The target is tRNA pseudouridine(55) synthase from Katanobacteria, possibly a single domain of it.

Target sequence: MIKPVDNAKHSDSDICPVWQPVGYSTHQISKQIGNLYRQKASHTGTLDPLAEGVIIILLGEERFKKYELAGWKKTYEFEIAFGFGTDSYDAMGMIRQNGSENMGLEKNELGRTVAGFIGEYVQKVPLFSATRYQGKRLFVHARSGMEIPDLPEKKGTIYKIELLDLMDANLKDVVLEIIENLNKIVGDFRQDPIIEEWKNFLKKPGITDTKIQIAKVKVVISRGMYVRSLSQDIAKAAGVPGFVTSLTRTGNGMYTKKDCKTLEELFGKNYGRDLFVSTFTRI

Starting minibinder sequence: QKKKITRSQFKKALSSFVEQVDSYIKSAKEENKEEDGSKGLTESQLNIIFSMVSNFLEGAEKYEIVDD

Co-folded model of the target and the binder:
């Protein structure tokens, strides 16, 4: 069968900014963009599956540009839910610490706490991370049950940071949204037992009437830093436990959302999950 | 060691896969008709289908099919 000639899509640039939706793998998007353009592809840094935002796909001359572009500042907007924490410091983790009363964070005081993070910044990396420890990535150690008494530190710079809002939310609604987002994950990131834990958390007496506070924060930060760890440091400085419920990378160097192609623009409508993962995933 | 999957489970996965590919093909043909009246698939669209098929085969390869 001979089809009308369509030149395979040709990228006019070795640099392809793409908007990664919640639930997708940066690696699989990079792979499929390479397949689409029939070029070798890589990326300058992953987003967690529950995150969304700007990813940079490099085509062709990827080795040199990958190193240079990976060094750029990142801009994030993220939400911290207060009142309890998780072992991953985000919603993709097991719940830690139950039964906290709402202490009533005050917006101006929290804003000053957040603003105090500007400048030189040292964080402990999250346990569930790709950072290496003793020759293996930390998530490998965590999955094997190894206790790590002192998580590695990373140094970087916070160039700008701002509390955008502090909101009250119904805990039940927050948990339902977390479950909805976890169900968007394309592929197997071991989310099934985490989803079950959140479903069990919904069954706790009183959850319908429980309020929590959520902070929205914007940060411009050096490469290689974990917003999940920053959220823990902010929560600690505020004197309450918390975790990341939402994370958007709004900027990667000079690239923002307006520079990005969407998956629909790249692959067409109904591209489906089977483009990125096997039908056999999560059987 | 390969995981095991029953024939019934495999057929269900295959049916789901076929439905997704069919849905994509129908959508792609409609888009092409709207743009330039063509009725076939573009090279880029065929490459997308190839990726879906490749992913299915790679996933299926990890399993041994057993009787129900």
């Amino acid at each position: 069968m001979i089809k009308p000639v369509d030149n395979a899509k040709h990228s006019d640039s070795d640099i392809c900014p793409v908007w990664q939706p919640v639930g997708y793998s940066t690696h699989q998007i990079s792979k499929q963009i390479g397949n689409l353009y029939r070029q070798k592809a890589s990326h300058t840094g992953t987003l967690d599956p529950l995150a969304e935002g700007v990813i940079i796909i490099l085509l062709g001359e990827e080795r040199f540009k990958k190193y240079e572009l990976a060094g750029w500042k990142k801009t994030y907007e993220f939400e911290i839910a207060f009142g309890f924490g998780t072992d991953s410091y985000d919603a993709m983790g097991m719940i830690r610490q139950n039964g906290s009363e709402n202490m009533g964070l005050e917006k101006n005081e929290l804003g000053r706490t957040v603003a105090g993070f500007i400048g030189e910044y040292v964080q402990k990396v999250p346990l569930f991370s790709a950072t290496r420890y003793q020759g293996k990535r930390l998530f490998v150690h965590a999955r094997s049950g190894m206790e790590i008494p002192d998580l590695p530190e990373k140094k970087g710079t916070i160039y700008k940071i701002e509390l955008l809002d502090l909101m009250d939310a119904n805990l039940k609604d927050v948990v339902l949204e977390i479950i909805e987002n976890l169900n968007k994950i394309v592929g197997d990131f071991r989310q099934d037992p985490i989803i079950e834990e959140w479903k069990n958390f919904l069954k706790k007496p009183g959850i319908t009437d429980t309020k929590i506070q959520i902070a929205k924060v914007k940060v411009v930060i050096s490469r290689g830093m974990y917003v999940r760890s920053l959220s823990q440091d902010i929560a600690k400085a505020a004197g309450v436990p918390g975790f990341v419920t939402s994370l958007t990378r709004t900027g990667n160097g000079m690239y923002t959302k307006k520079d990005c192609k969407t998956l629909e623009e790249l692959f067409g409508k109904n591209y489906g999950r089977d483009l990125f993962v096997s039908t056999f995933t999560r059987i | 060691q390969k995981k095991k999957i029953t024939r019934s489970q495999f057929k269900k996965a295959l049916s789901s896969f076929v439905e997704q590919v069919d849905s994509y093909i129908k959508s792609a043909k409609e888009e092409n008709k709207e743009e330039d009246g063509s009725k076939g698939l573009t090279e880029s669209q065929l490459n997308i289908i190839f990726s879906m098929v490749s992913n299915f085969l790679e996933g299926a390869e990890k399993y041994e099919i057993v009787d129900d």

All structures and outcomes here come from computation, not from laboratory measurement.

## Step 1

I5Y+S27W+S44D alters binder residues that touch target Phe280, Asn270 and, faintly, Asp6, Ala8 and Leu36, respectively. The variant ranks far lower than the starting design, which remains the reference, the best design so far. No reliable binding mode emerges; the new aromatic rings may be too bulky.

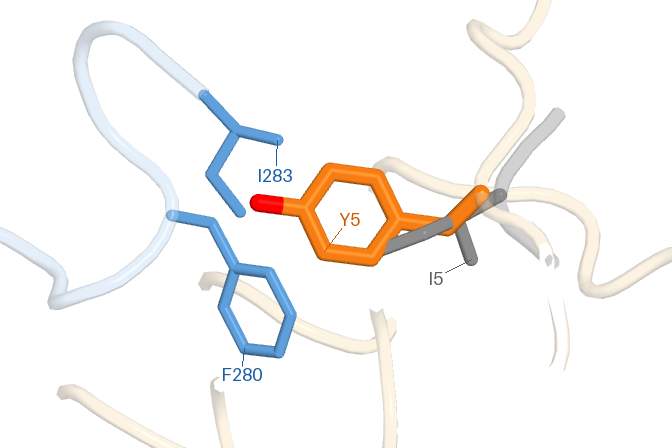
I5Y overlaid on the reference pose near target Phe280 and Ile283, with the old side chain gray, the new orange and target residues blue. These views use one predicted model apiece and draw its polar contacts as dashes; the discussion ignores those that don't recur across predictions.

## Step 2

S27E+S44E+S51F replaces the same two binder serines and Ser51, which hydrogen-bonds to target Gln32. Predicted binding is greatly reduced. The binder cannot be placed with confidence, and crowding by its Phe51 is one possible cause.

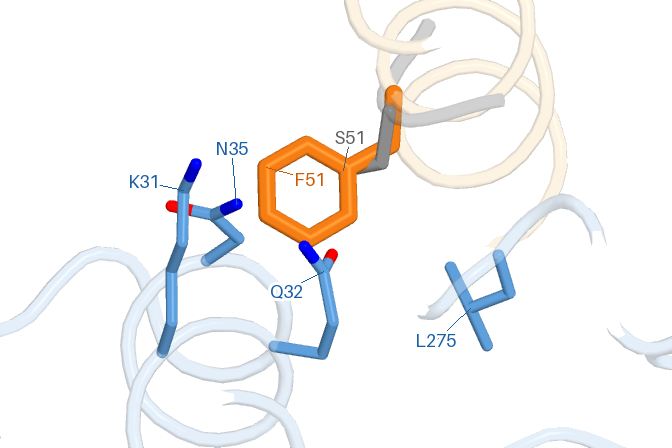
S51F overlaid on the reference pose near target Gln32, Asn35 and Leu275.

## Step 3

Y24Q+S44M+Y63D changes Ser44 and two binder tyrosines. Tyr24 contacts target Tyr271 and hydrogen-bonds to the Phe267 backbone, while Tyr63 rests on target Phe280. This is a much poorer predicted binder. Its position is uncertain, plausibly because two aromatic contacts go at once.

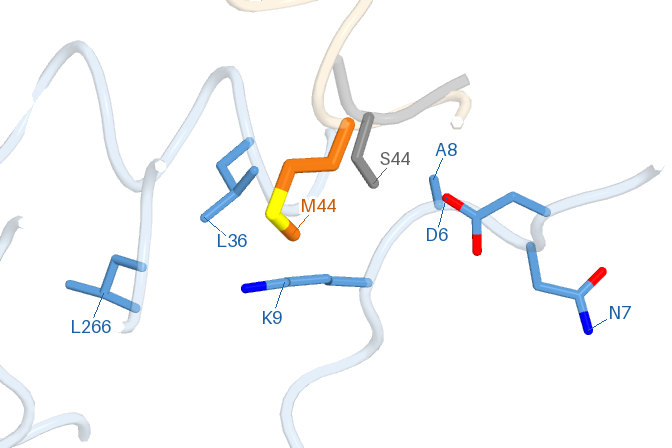
S44M overlaid on the reference pose near target Asp6, Ala8 and Leu36.

## Step 4

E19D+D36E+S44A makes conservative changes to the binder's lightly engaged Ser44 and two acidic residues without lasting target contacts. The variant ranks lower. It has no dependable pose, and the original contacts do not explain the loss.

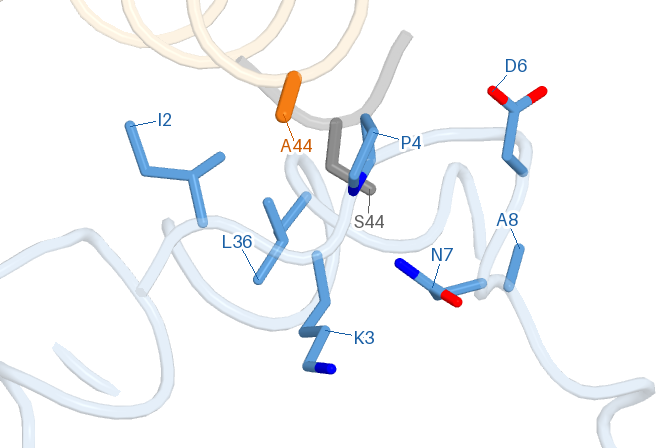
S44A near target Asp6, Ala8 and Leu36.

## Step 5

A13L+L41F+F56R affects binder Ala13, against target Phe280; Leu41, whose backbone hydrogen-bonds to target Lys3; and Phe56, against target Thr279 and Phe280. Predicted binding is sharply reduced. No clear arrangement is found, perhaps because charged arginine suits the surroundings of target Phe280 poorly.

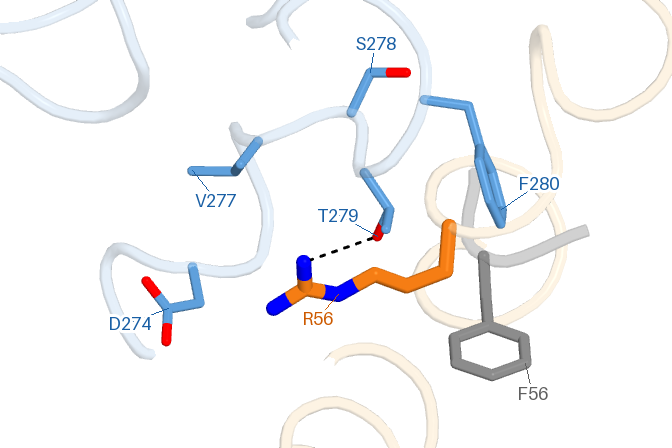
F56R near target Thr279 and Phe280.

## Step 6

In Q20E+L46V+N55Y, the binder loses Gln20, touching target Asp274; Leu46, with no stable contact; and Asn55, which hydrogen-bonds to the target backbone at Asp274 and Leu275. The result ranks far lower. Without a trustworthy pose, lost hydrogen bonds and repulsion from target Asp274 are only candidate explanations.

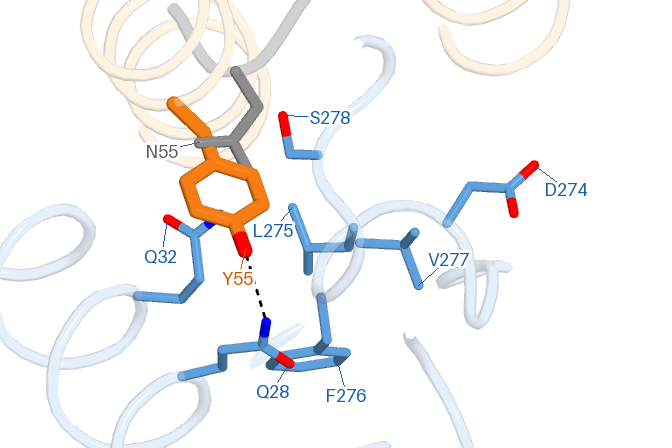
N55Y near target Asp274, Leu275 and Val277.

## Step 7

S44L+I48V+E58D changes binder Ser44, grazing target Leu36; Ile48, against target Leu36, Phe267 and Leu275; and the unengaged Glu58. Predicted binding is improved, and this variant becomes the reference.

Binder Leu44 now lies against target Leu36 and Tyr37, while Val48 keeps target Phe267 and Leu275. Binder Asn47 gains contacts with target Leu36 and Arg38, including a hydrogen bond to the Leu36 backbone. The added packing may help, although no mutation is tested alone.

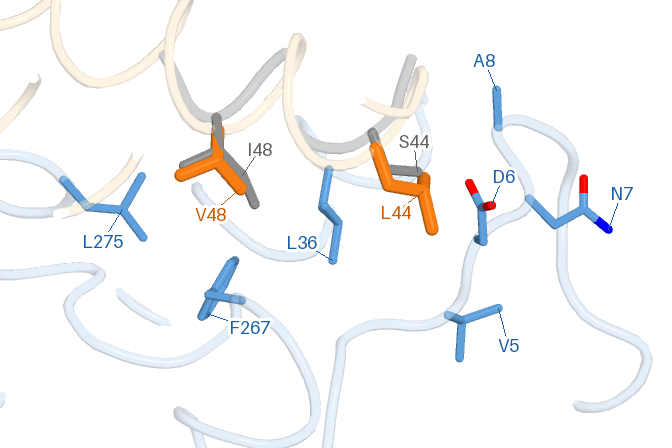
S44L and I48V near target Leu36, Phe267 and Leu275.

## Step 8

Q9K+S16I+S51A replaces binder Gln9, without a steady partner; Ser16, brushing target Asp274; and Ser51, hydrogen-bonded to target Gln32. The variant is a better predicted binder and is carried forward.

The pose shifts. Binder Ile16 meets target Thr279, Ala51 bonds to target Gln32 through its own backbone, and Lys12 and Ala13 reach target Ile283. Binder Gln20 gains a hydrogen bond to the target backbone as Tyr24 loses one, and Leu44 moves from target Leu36 and Tyr37 to Phe267. Broader nonpolar contact along the binder's first helix may outweigh the losses.

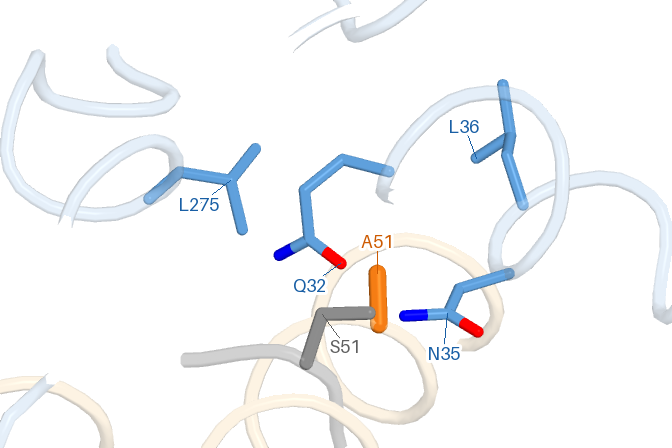
S51A near target Gln32, Asn35 and Leu275.

## Step 9

L44Q+F50G+S54N alters the binder's second helix, where Leu44 touches target Phe267, Phe50 covers target Asn35 and Arg38, and Ser54 meets target Asn35. It ranks lower than the reference. Binder Gln44 hydrogen-bonds to the target backbone at Glu265 and Leu266, but Gly50 makes no lasting contact. Losing the ring probably costs packing, and glycine may loosen the helix.

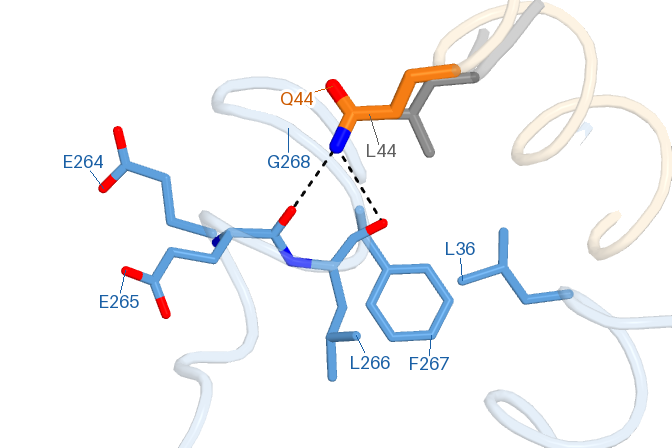
L44Q near target Glu265, Leu266 and Phe267.

## Step 10

K9L+Y24N+L44M replaces binder Lys9, just reaching target Ile283; Tyr24, against target Asn270 and Tyr271; and Leu44, against target Phe267. Predicted binding is greatly reduced. The pose is unresolved, as when Tyr24 is replaced in step 3, suggesting that this binder ring matters.

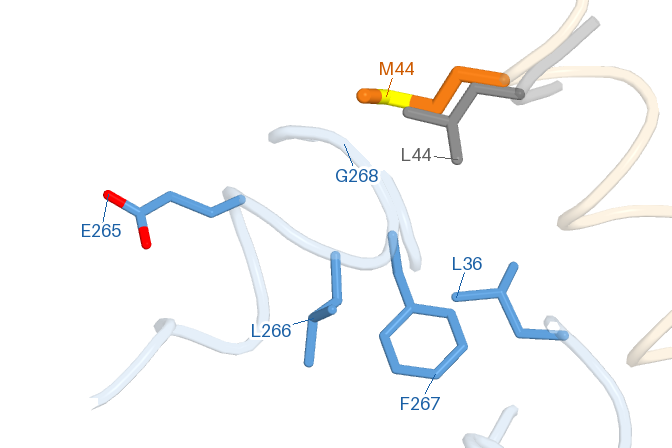
L44M near target Leu36, Leu266 and Phe267.

## Step 11

N47I+A51H+G59M changes binder Asn47 and Ala51, hydrogen-bonded to target Arg38 and Gln32 respectively, and Gly59, skimming target Phe280. A much poorer predicted binder results. No convincing complex forms in the model; isoleucine cannot make a side-chain hydrogen bond, and the larger residues may crowd the interface.

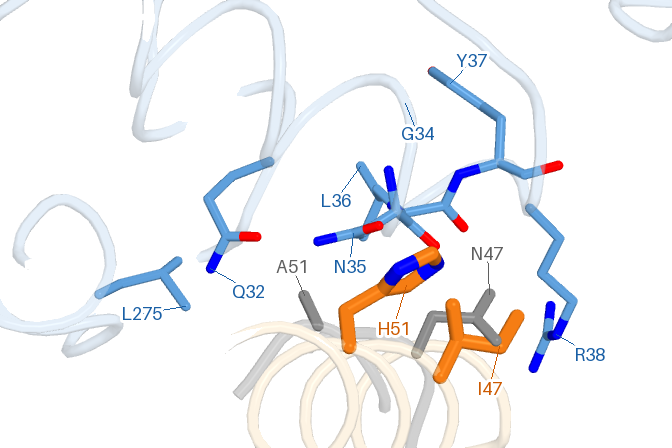
A51H and N47I overlaid on the reference pose near target Gln32, Leu36 and Arg38.

## Step 12

I5V+F10D+A13V alters three binder residues around target Phe280, with Ala13 also touching target Ile283. Predicted binding is reduced. Binder Val13 adds target Thr279, which binder Ile16 loses, while Val5 disengages and Asp10 scarcely reaches target Phe280. Thinner hydrophobic cover of that ring is a likely cause.

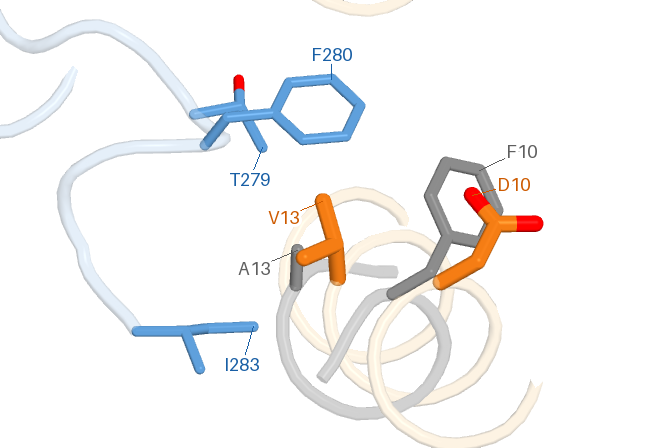
A13V and F10D near target Thr279, Phe280 and Ile283.

## Step 13

K12L+F17L+A51I affects binder Lys12, against target Ile283; Phe17, grazing target Thr279; and Ala51, bonded to target Gln32. The variant ranks lower. Binder Ile51 contacts target Gln32, Asn35, Leu36 and Leu275, but binder Leu44 leaves target Phe267 and binder Glu35 loses its salt bridge to target Lys269. Bulk at position 51 may displace contacts elsewhere.

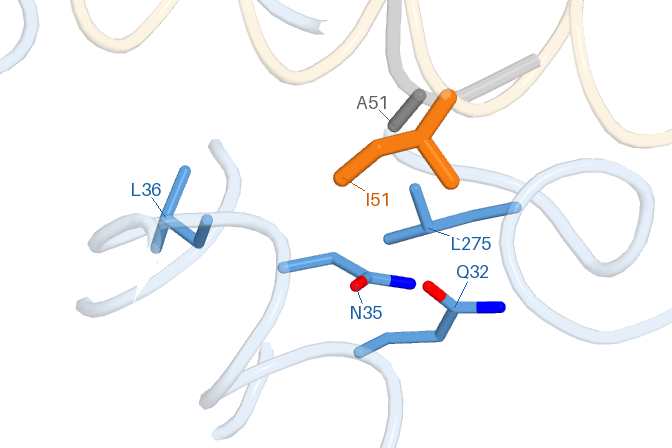
A51I near target Gln32, Asn35, Leu36 and Leu275.

## Step 14

K9F+N47I+F50S replaces binder Lys9, at the edge of target Ile283, along with Asn47 and Phe50, which both engage target Arg38. Predicted binding is severely reduced. The binder's placement is unreliable, possibly because both partners of that arginine are gone.

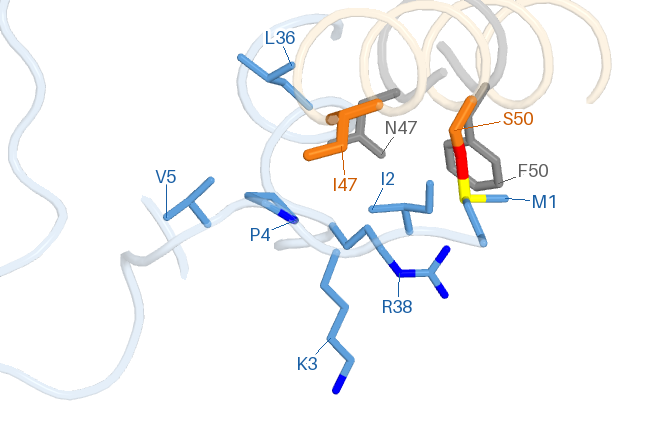
N47I and F50S near target Leu36 and Arg38.

## Step 15

I5L+D22S+S27A changes binder Ile5, on target Phe280; Asp22, without a persistent contact; and Ser27, on target Asn270. The variant ranks higher and becomes the reference. Binder Leu5 spans target Phe280 and Ile283, Ala27 retains target Asn270, and Ser22 stays unengaged. Leucine's wider reach may explain the gain, though the other mutations could contribute.

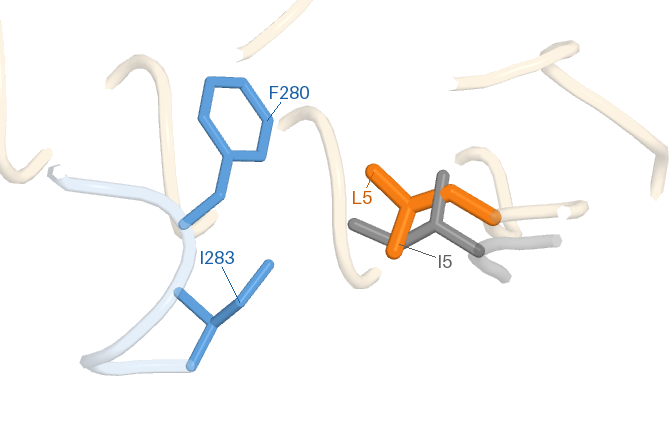
I5L near target Phe280 and Ile283.

## Final design

The best design combines the mutations of steps 7, 8 and 15. It is a far better predicted binder than the start, with a confidently modelled interface.

Final sequence: QKKKLTRSKFKKALSIFVEQVSSYIKAAKEENKEEDGSKGLTELQLNVIFAMVSNFLDGAEKYEIVDD

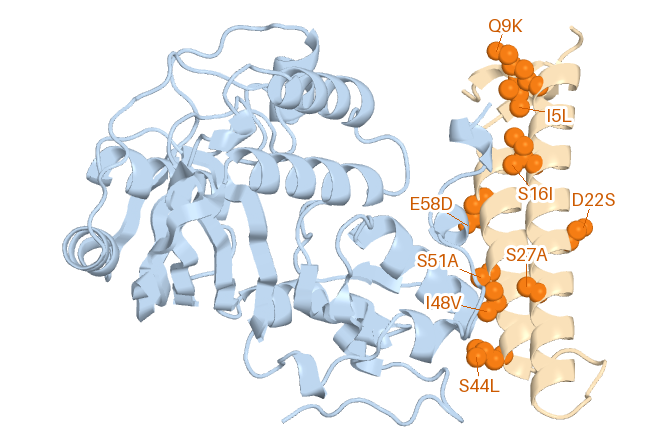
The final complex, with the target pale blue, the binder pale orange and side chains that differ from the start as orange spheres.

Because mutations are always tested together, preferences at single positions are inferences. The predictions favor hydrophobic cover of target Thr279, Phe280 and Ile283, supplied by the binder's aliphatic Leu5 and Ile16, aromatic Phe10, Phe56 and Tyr63, and small Ala13 and Ala60. They also favor an aromatic binder residue at 24 against target Tyr271, and aliphatic ones at 44, 48 and 52 against target Phe267 and Leu275.

Polar contacts complete the modelled interface. Binder Asn47, alongside Phe50, engages target Arg38, binder Asn55 bonds to the target Val277 backbone, and binder Glu35 and Asp58 pair with target Lys269 and Lys31. The predictions favor keeping binder positions 27 and 51 small, and avoiding charge at 10, 56 and 63 or the loss of Tyr24, Asn47, Phe50 or Asn55.